User: The target is a T9SS type A sorting domain-containing protein from Flavobacteriaceae, or possibly one domain of it: MSKMWYITTVDGFKYYSEVDVAIKPSVLYAISPNPAINQITVSYKLNEVGSAYLMILGSYGTTNDSNNYVLDLNSTETTIDISNYPNGFYTVALICNGQIIDAKNLVKQ

The starting binder is a nanobody: DVQLQASGGGSVQAGGSLRLSCVASQNIDSFQYMGWYRQVPGSQRERVALIYSESSLYAGSVEGRFTISRDNAKNSIYLQMNNLKPEDSAVYYCRAIGSGSYWGQGTQVTVSS

Here is the predicted structure of the unmutated complex.
């Protein structure tokens, strides 16, 4: 039986994922600070996944606007240096077992 | 080099539907992700949808109306656009990210009231 998880951001970007509900889903809790200048801390809960990473993707399709960060499967947060990111809007997506589970908006200043 | 060919644009009345296609010159399994962007003259090109493996993400403005899909056998991605609105009028571009960033030529979508 499938259950779709809806992902809503405060800036009007919404993301949709379909996840089999036989497994408790992982959760993307927060990005702090937001807006951010130099670094962010991303908090999450990983529930029985074989692989996990964050994908940070720019909204405008500029060069180098896609970055992946492999997560320690036992961690509940990670800190990412974004000082070299162009200013603008980004999506931070939690990817588990090759699927997007959740996402949140990031503003880089 | 990778070539992406977008097609399927056209003119429709508001509430109508269109299906965009993007055919790649090589096997799309090699790309990290693919997606659709759109641009209105005088504005930045902005992401509308992306597909990553079997997962999809959409801009909030197209929520529930657009569906991105992939057919690996045809080296293609698609954008099914339903309940079209005048504000959806734009040039639509497909994009692939892999060893580099590749863009297709645009296809015009025009939605009239």
């Amino acid at each position: 039986m499938s259950k779709m998880w809806y992902i809503t951001t405060v800036d009007g970007f919404k993301y949709y994922s379909e996840v089999d509900v036989a497994i408790k889903p992982s959760v993307l809790y927060a990005i702090s600070p937001n807006p951010a200048i130099n670094q962010i801390t991303v908090s999450y809960k990983l529930n029985e996944v074989g692989s996990a990473y964050l994908m940070i993707l720019g909204s405008y399709g500029t060069t180098n606007d896609s970055n992946n960060y492999v997560l320690d499967l036992n961690s509940t947060e990670t800190t990412i240096d974004i000082s070299n990111y162009p200013n603008g809007f980004y999506t931070v997506a939690l990817i588990c077992n090759g699927q997007i589970i959740d996402a949140k908006n990031l503003v880089k200043q | 080099d990778v070539q992406l060919q977008a097609s399927g644009g056209g003119s429709v009345q508001a509430g109508g539907s269109l299906r965009l296609s993007c055919v790649a010159s090589q096997n799309i399994d090699s790309f990290q992700y693919m997606g659709w962007y759109r641009q209105v003259p005088g504005s930045q090109r902005e992401r509308v949808a992306l597909i990553y493996s079997e997962s999809s993400l959409y801009a909030g403005s197209v929520e529930g109306r657009f569906t991105i899909s992939r057919d690996n056998a045809k080296n293609s991605i698609y954008l099914q656009m339903n309940n079209l609105k005048p504000e959806d009028s734009a040039v639509y571009y497909c994009r692939a990210i892999g060893s580099g960033s590749y863009w297709g030529q645009g296809t015009q979508v025009t939605v009239s009231s």

Where does it sit?

Expert: It covers target strands bearing Tyr53, Met55, Leu57, Ile95 and Ile100, along with nearby loops. Its CDR2 meets this largely hydrophobic patch, its framework lies against target Ser59 to Gly61, and its CDR3 Arg95 forms a salt bridge with target Asp65. Numbering is sequential along each chain, without an antibody scheme. All structures and changes in binding here are computed, not measured.

User: Each trial builds on the best design so far, the parent. What do Gln32→Glu and Tyr52→Met do together?

Expert: Binder Gln32, in CDR1, grazes target Ser66 and Asn68. Binder Tyr52, in CDR2, hydrogen-bonds to target Tyr53 and rests against Met55, Ile95 and Ile100. The pair comes out behind in the prediction. No reliable pose emerges, and neither mutation can be singled out.

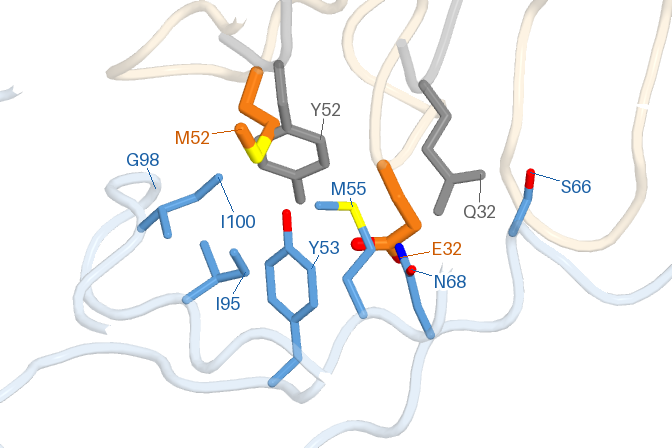
Gln32→Glu and Tyr52→Met near target Tyr53, Met55, Asn68 and Ile100, with old side chains gray, new ones orange and target residues blue. These views use one predicted model apiece and draw its polar contacts as dashes; only those that persist from model to model count as bonds in the text.

User: What about Tyr52→Gln alone?

Expert: This replaces the ring lying on target Met55, Ile95 and Ile100. The variant is a much poorer predicted binder, with no dependable pose. A polar amide probably makes a poor cover for those hydrophobic side chains.

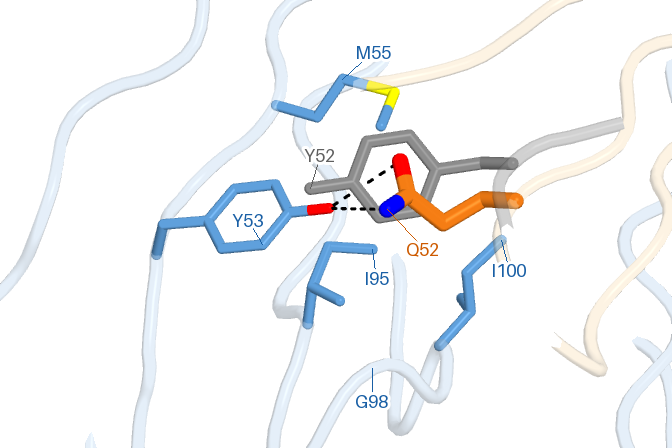
Tyr52→Gln beside target Tyr53, Met55, Ile95 and Ile100.

User: And Gln32→Glu with Ser53→Asn?

Expert: Binder Gln32 only brushes target Ser66 and Asn68, as CDR2 Ser53 does target Gly98. The calculation strongly favors this pair, and it becomes the parent. Glu32 hydrogen-bonds to target Asn68, and Asn53 to the backbone of target Gly98. Binder Tyr52 also reaches Gly98, and binder Glu54 bonds to target Gln99, while binder Arg47 loses touch with target Leu57. Turning two glancing contacts into hydrogen bonds plausibly explains the gain, though this trial cannot divide the credit.

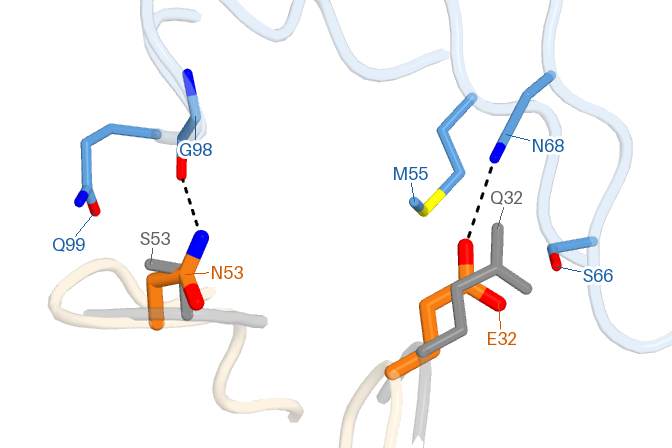
Gln32→Glu and Ser53→Asn with target Ser66, Asn68, Gly98 and Gln99.

User: How does Tyr33→Ile fare?

Expert: Binder Tyr33, in CDR1, lies against target Met55, Leu57 and Ser66. Isoleucine comes out far behind in the prediction and yields no trustworthy pose. A shorter, branched side chain may be unable to span the surface the ring covers.

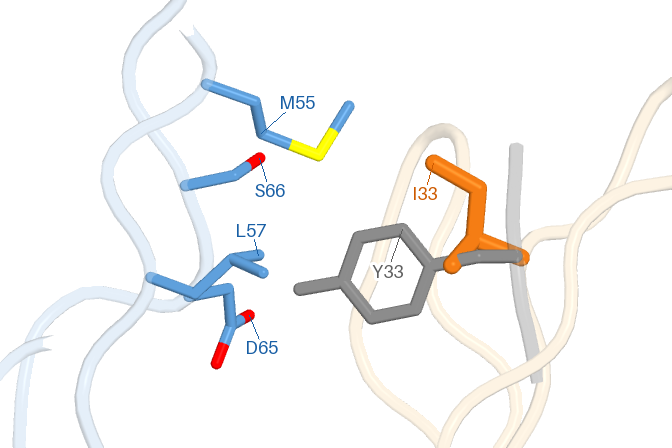
Tyr33→Ile on the parent's pose, near target Met55, Leu57 and Ser66.

User: Suppose Asn53→Tyr is combined with Ser55→Gln?

Expert: Binder Asn53 bonds to the backbone of target Gly98. Binder Ser55, also in CDR2, nestles against target Gln99 and Ile100 and hydrogen-bonds to both. The combination is heavily disfavored by the calculation, and its placement is uncertain. Both replacements are larger and could crowd this close approach, but their effects are not separated.

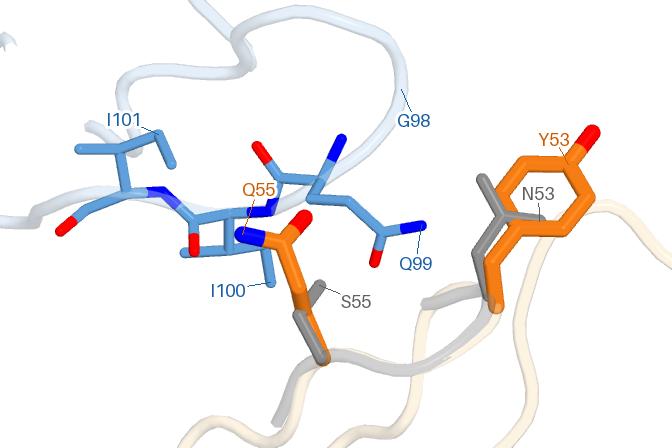
Asn53→Tyr and Ser55→Gln on the parent's pose, by target Gly98, Gln99 and Ile100.

User: What happens with Tyr33→Leu and Asn53→Ser?

Expert: The binder's ring covers target Met55, Leu57 and Ser66, and its asparagine holds the Gly98 backbone. This is a far poorer predicted binder, without a convincing pose. Lost ring packing, a lost hydrogen bond, or both could be responsible.

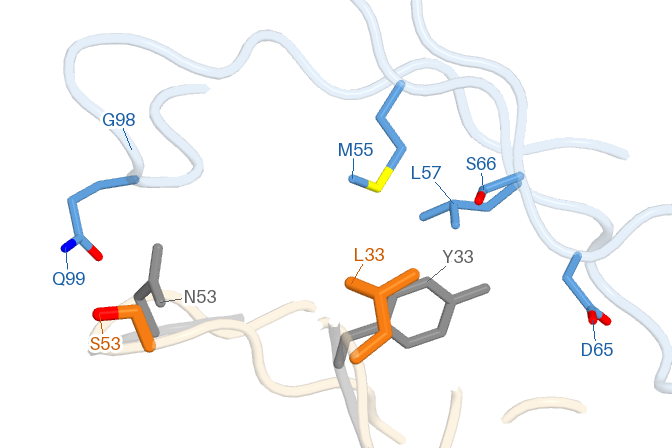
Tyr33→Leu and Asn53→Ser on the parent's pose, with target Met55, Leu57, Ser66 and Gly98.

User: What of Leu50→Arg with Ser101→Thr?

Expert: Binder Leu50, in CDR2, contacts target Leu57, while CDR3 Ser101 skims target Asp65. The pair falls well behind in the prediction, and no pose is dependable. Putting a charge against leucine seems the likelier problem, although neither mutation is tested alone.

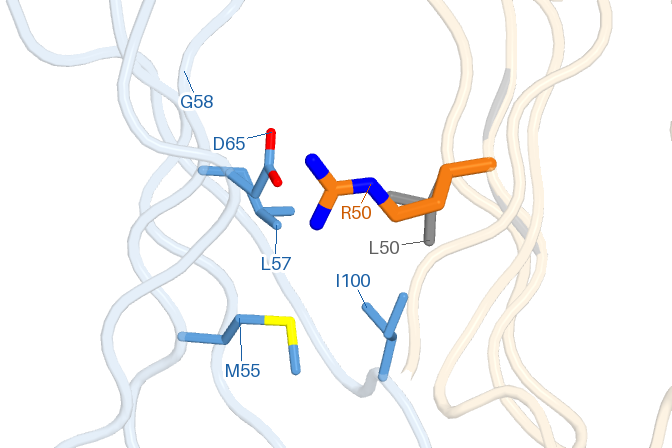
Leu50→Arg on the parent's pose, near target Met55, Leu57 and Asp65.

User: And Tyr33→Ile together with Asn53→Ser?

Expert: Again the binder's ring lies on target Met55, Leu57 and Ser66, and its asparagine bonds to Gly98. The calculation strongly disfavors the variant and finds no reliable pose. Ile33 already suffers a large predicted loss alone, so this says little about Ser53.

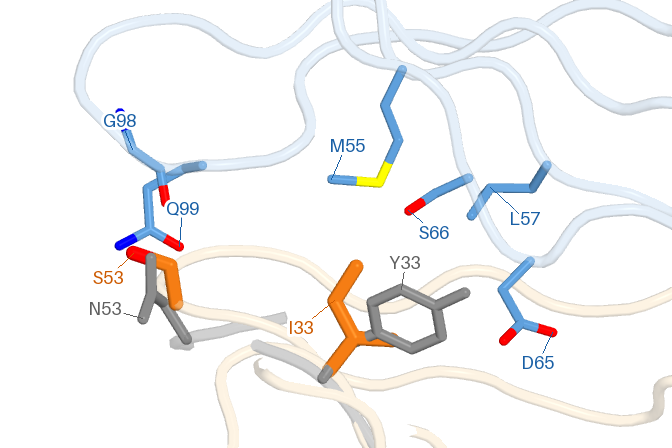
Tyr33→Ile and Asn53→Ser on the parent's pose, beside target Met55, Leu57, Ser66 and Gly98.

User: What does Tyr52→Met do by itself in this parent?

Expert: Binder Tyr52 hydrogen-bonds to target Tyr53 and contacts Met55, Ile95, Gly98 and Ile100. Methionine makes a better predicted binder and is carried forward. It keeps those four packing contacts but gives up the hydrogen bond. The pose shifts: binder Glu32 now bonds to target Tyr53, and binder Arg47 regains target Leu57. Meanwhile binder Tyr33 leaves target Leu57, and binder Gln44 loses a bond to target Thr62.

A flexible hydrophobic chain may fit the patch while letting Glu32 take over the polar contact. This design differs from the first trial's only by binder Asn53, which suggests that the asparagine matters to the arrangement.

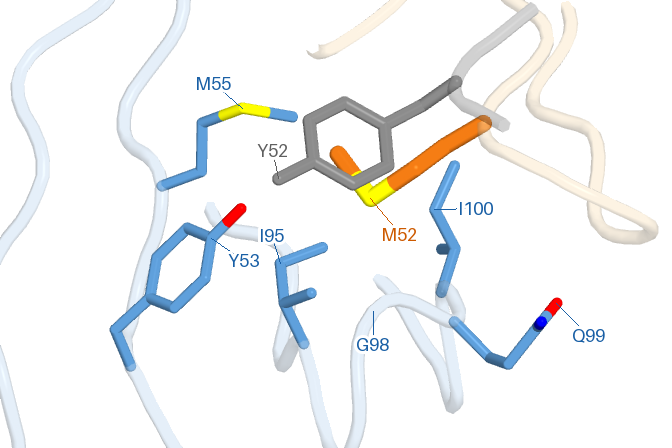
Tyr52→Met among target Tyr53, Met55, Ile95, Gly98 and Ile100.

User: How about Asn53→Gln?

Expert: Binder Asn53 still bonds to the backbone of target Gly98. Glutamine comes out far behind in the prediction, with no credible pose. It offers the same amide one carbon farther out, so exact reach appears to matter.

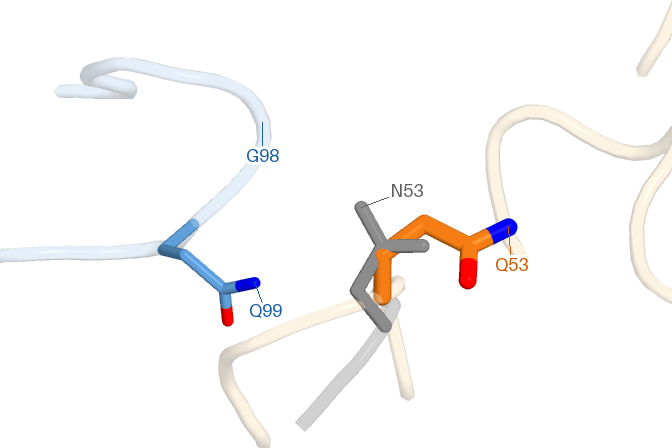
Asn53→Gln on the parent's pose, next to target Gly98 and Gln99.

User: What if Tyr33→Gln accompanies Leu57→Gln?

Expert: In this parent, binder Tyr33 rests on target Met55 and hydrogen-bonds to Ser66. Binder Leu57, in CDR2, touches target Thr91. The result is a much poorer predicted binder that cannot be placed with confidence. Both mutations trade nonpolar surface for an amide, and either might weaken packing.

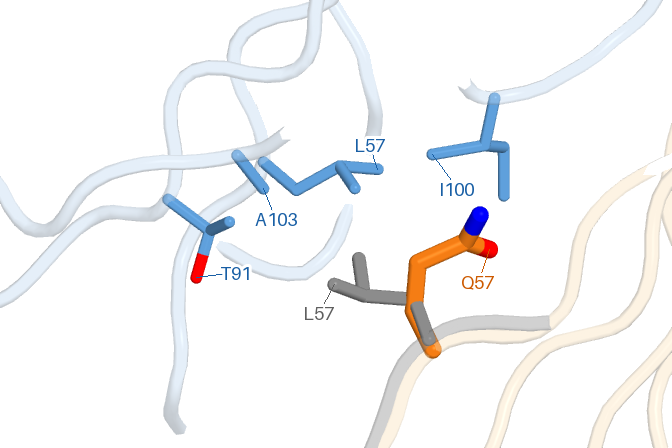
Binder Leu57→Gln on the parent's pose, near target Leu57, Thr91 and Ile100.

User: And Asn53→Tyr on its own?

Expert: This removes the binder amide that bonds to the target's Gly98 backbone. It is sharply disfavored by the calculation, leaving no reliable pose. A bulky ring probably cannot reproduce that short-range bond.

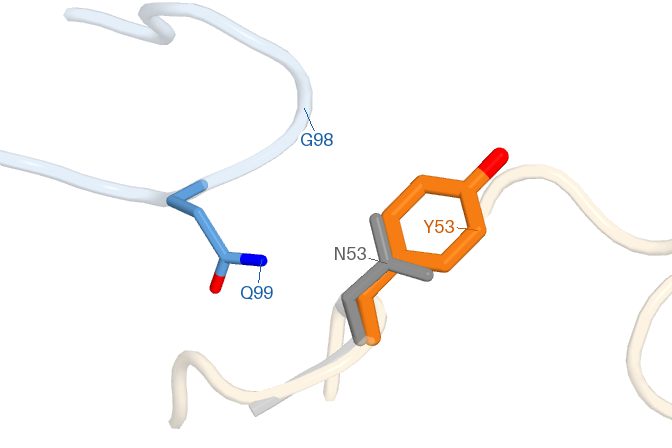
Asn53→Tyr on the parent's pose, beside target Gly98 and Gln99.

User: What comes of Met52→Tyr with Glu54→His?

Expert: Binder Met52 sits against target Met55, Ile95, Gly98 and Ile100. CDR2 Glu54 bonds to target Gln99 through both backbone and side chain. The pair comes out behind in the prediction. Tyr52 keeps the packing and recovers its bond to target Tyr53, while binder Glu32 loses its own. Binder Tyr33 regains target Leu57, and His54 retains only the backbone bond. The reversal at position 52 could account for the loss, so histidine's share is unclear.

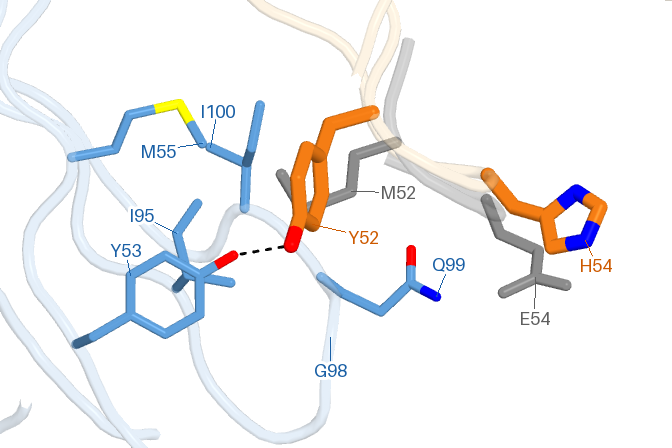
Met52→Tyr and Glu54→His with target Tyr53, Met55, Gln99 and Ile100.

User: How does Glu32→Leu do?

Expert: Binder Glu32 hydrogen-bonds to target Tyr53 and Asn68. Leucine gives a far poorer predicted binder. It lies against both residues, but only its backbone bonds to Tyr53. The pose moves, bringing binder Tyr33 to target Asn68 and binder Arg47 to target Phe13, while binder Gln44, Arg45 and Glu46 lose contacts with target Tyr60 and Gly61. Packing apparently cannot replace the carboxylate's bonds, and the displaced framework may add to the cost.

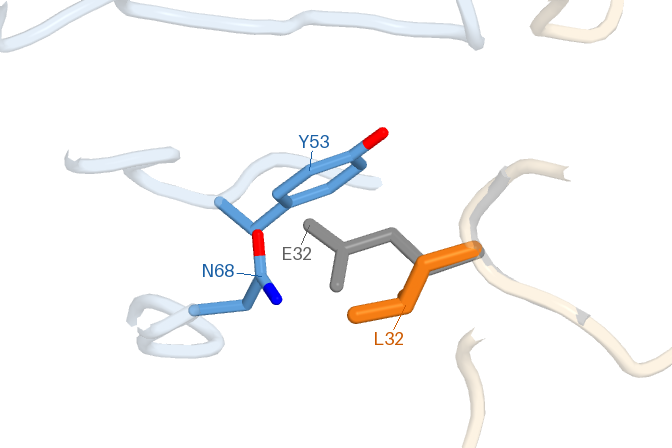
Glu32→Leu by target Tyr53 and Asn68, with the parent laid onto the new pose.

User: What about Ser55→Thr with Leu57→Ile?

Expert: Binder Ser55 packs and hydrogen-bonds with target Gln99 and Ile100, and binder Leu57 contacts target Thr91. The calculation disfavors the pair by a wide margin. In a shifted pose, Thr55 keeps the packing but none of the hydrogen bonds, and Ile57 touches target Ile100 instead. Both mutations add a branch close to the backbone, and either may disturb the snug fit.

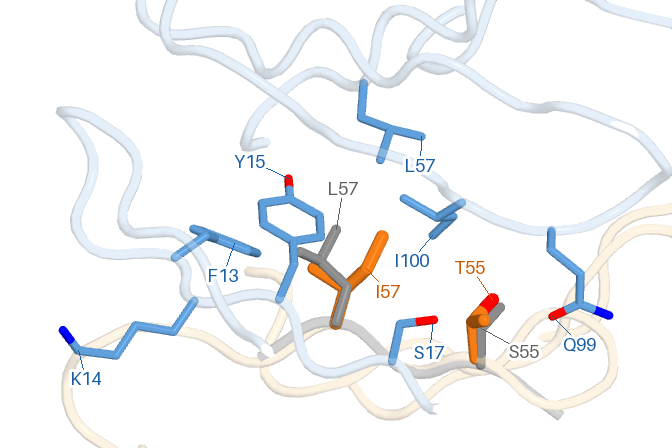
Ser55→Thr and Leu57→Ile near target Tyr15, Gln99 and Ile100, with the parent laid onto the new pose.

User: And Ser55→Phe?

Expert: The binder's small serine makes several hydrogen bonds along target Gln99 and Ile100. Phenylalanine ends up far behind in the prediction, with no trustworthy pose. It lacks a hydroxyl and is probably too large, in keeping with the other variants that enlarge this position.

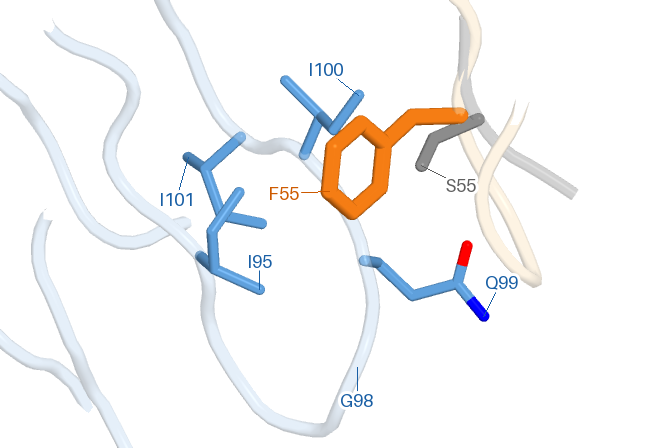
Ser55→Phe on the parent's pose, by target Gly98, Gln99 and Ile100.

User: What do Asn53→Tyr and Arg95→Ile do together?

Expert: Binder Asn53 holds the target's Gly98 backbone, and binder Arg95 pairs with target Asp65. This variant is a much poorer predicted binder and has no dependable pose. Isoleucine cannot form the salt bridge, but tyrosine at position 53 causes a large predicted loss alone, so the bridge's value remains unresolved.

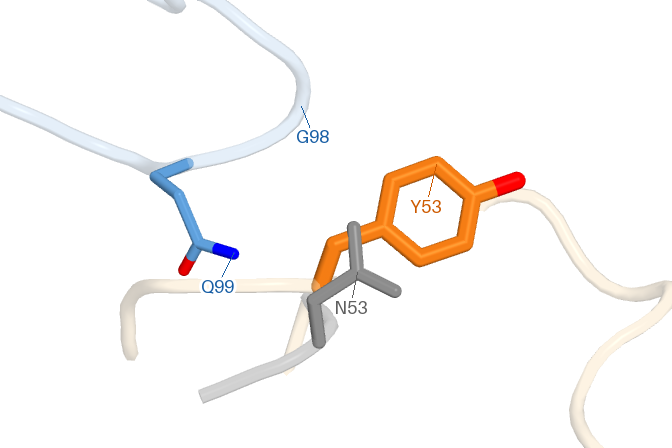
Asn53→Tyr on the parent's pose, near target Gly98 and Gln99.

User: Which design is best overall?

Expert: The one carrying Gln32→Glu, Tyr52→Met and Ser53→Asn. It is a far better predicted binder than the start, though its modelled interface is only moderately certain.

Its sequence is: DVQLQASGGGSVQAGGSLRLSCVASQNIDSFEYMGWYRQVPGSQRERVALIMNESSLYAGSVEGRFTISRDNAKNSIYLQMNNLKPEDSAVYYCRAIGSGSYWGQGTQVTVSS

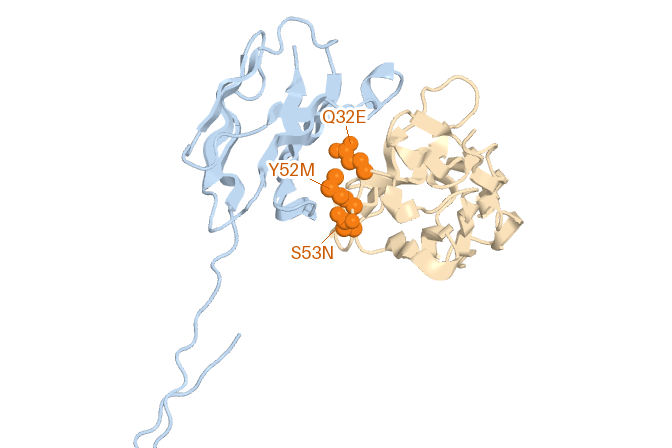
The whole final complex, with the target pale blue, the binder pale orange and the side chains at binder positions 32, 52 and 53 as orange spheres.

User: So what does this target want from a binder?

Expert: The predictions favor hydrophobic packing bordered by well-placed hydrogen bonds. At binder position 52, they prefer methionine over target Met55, Ile95 and Ile100, given Glu32 and Asn53. They favor glutamate at 32 for target Tyr53 and Asn68, tyrosine at 33 for target Met55 and Ser66, asparagine at 53 for the target's Gly98 backbone, and a small serine at 55 beside target Gln99 and Ile100.

Binder Leu50, Glu54, Leu57 and Arg95 also make contacts, but are only changed in pairs, so the case for keeping them is weaker. Framework residues 44 to 47, never mutated, hold the target's loop around Tyr60.

The calculations argue against glutamine at binder position 52, leucine at 32, losing the ring at 33, and anything larger than asparagine at 53 or serine at 55, among the replacements tried.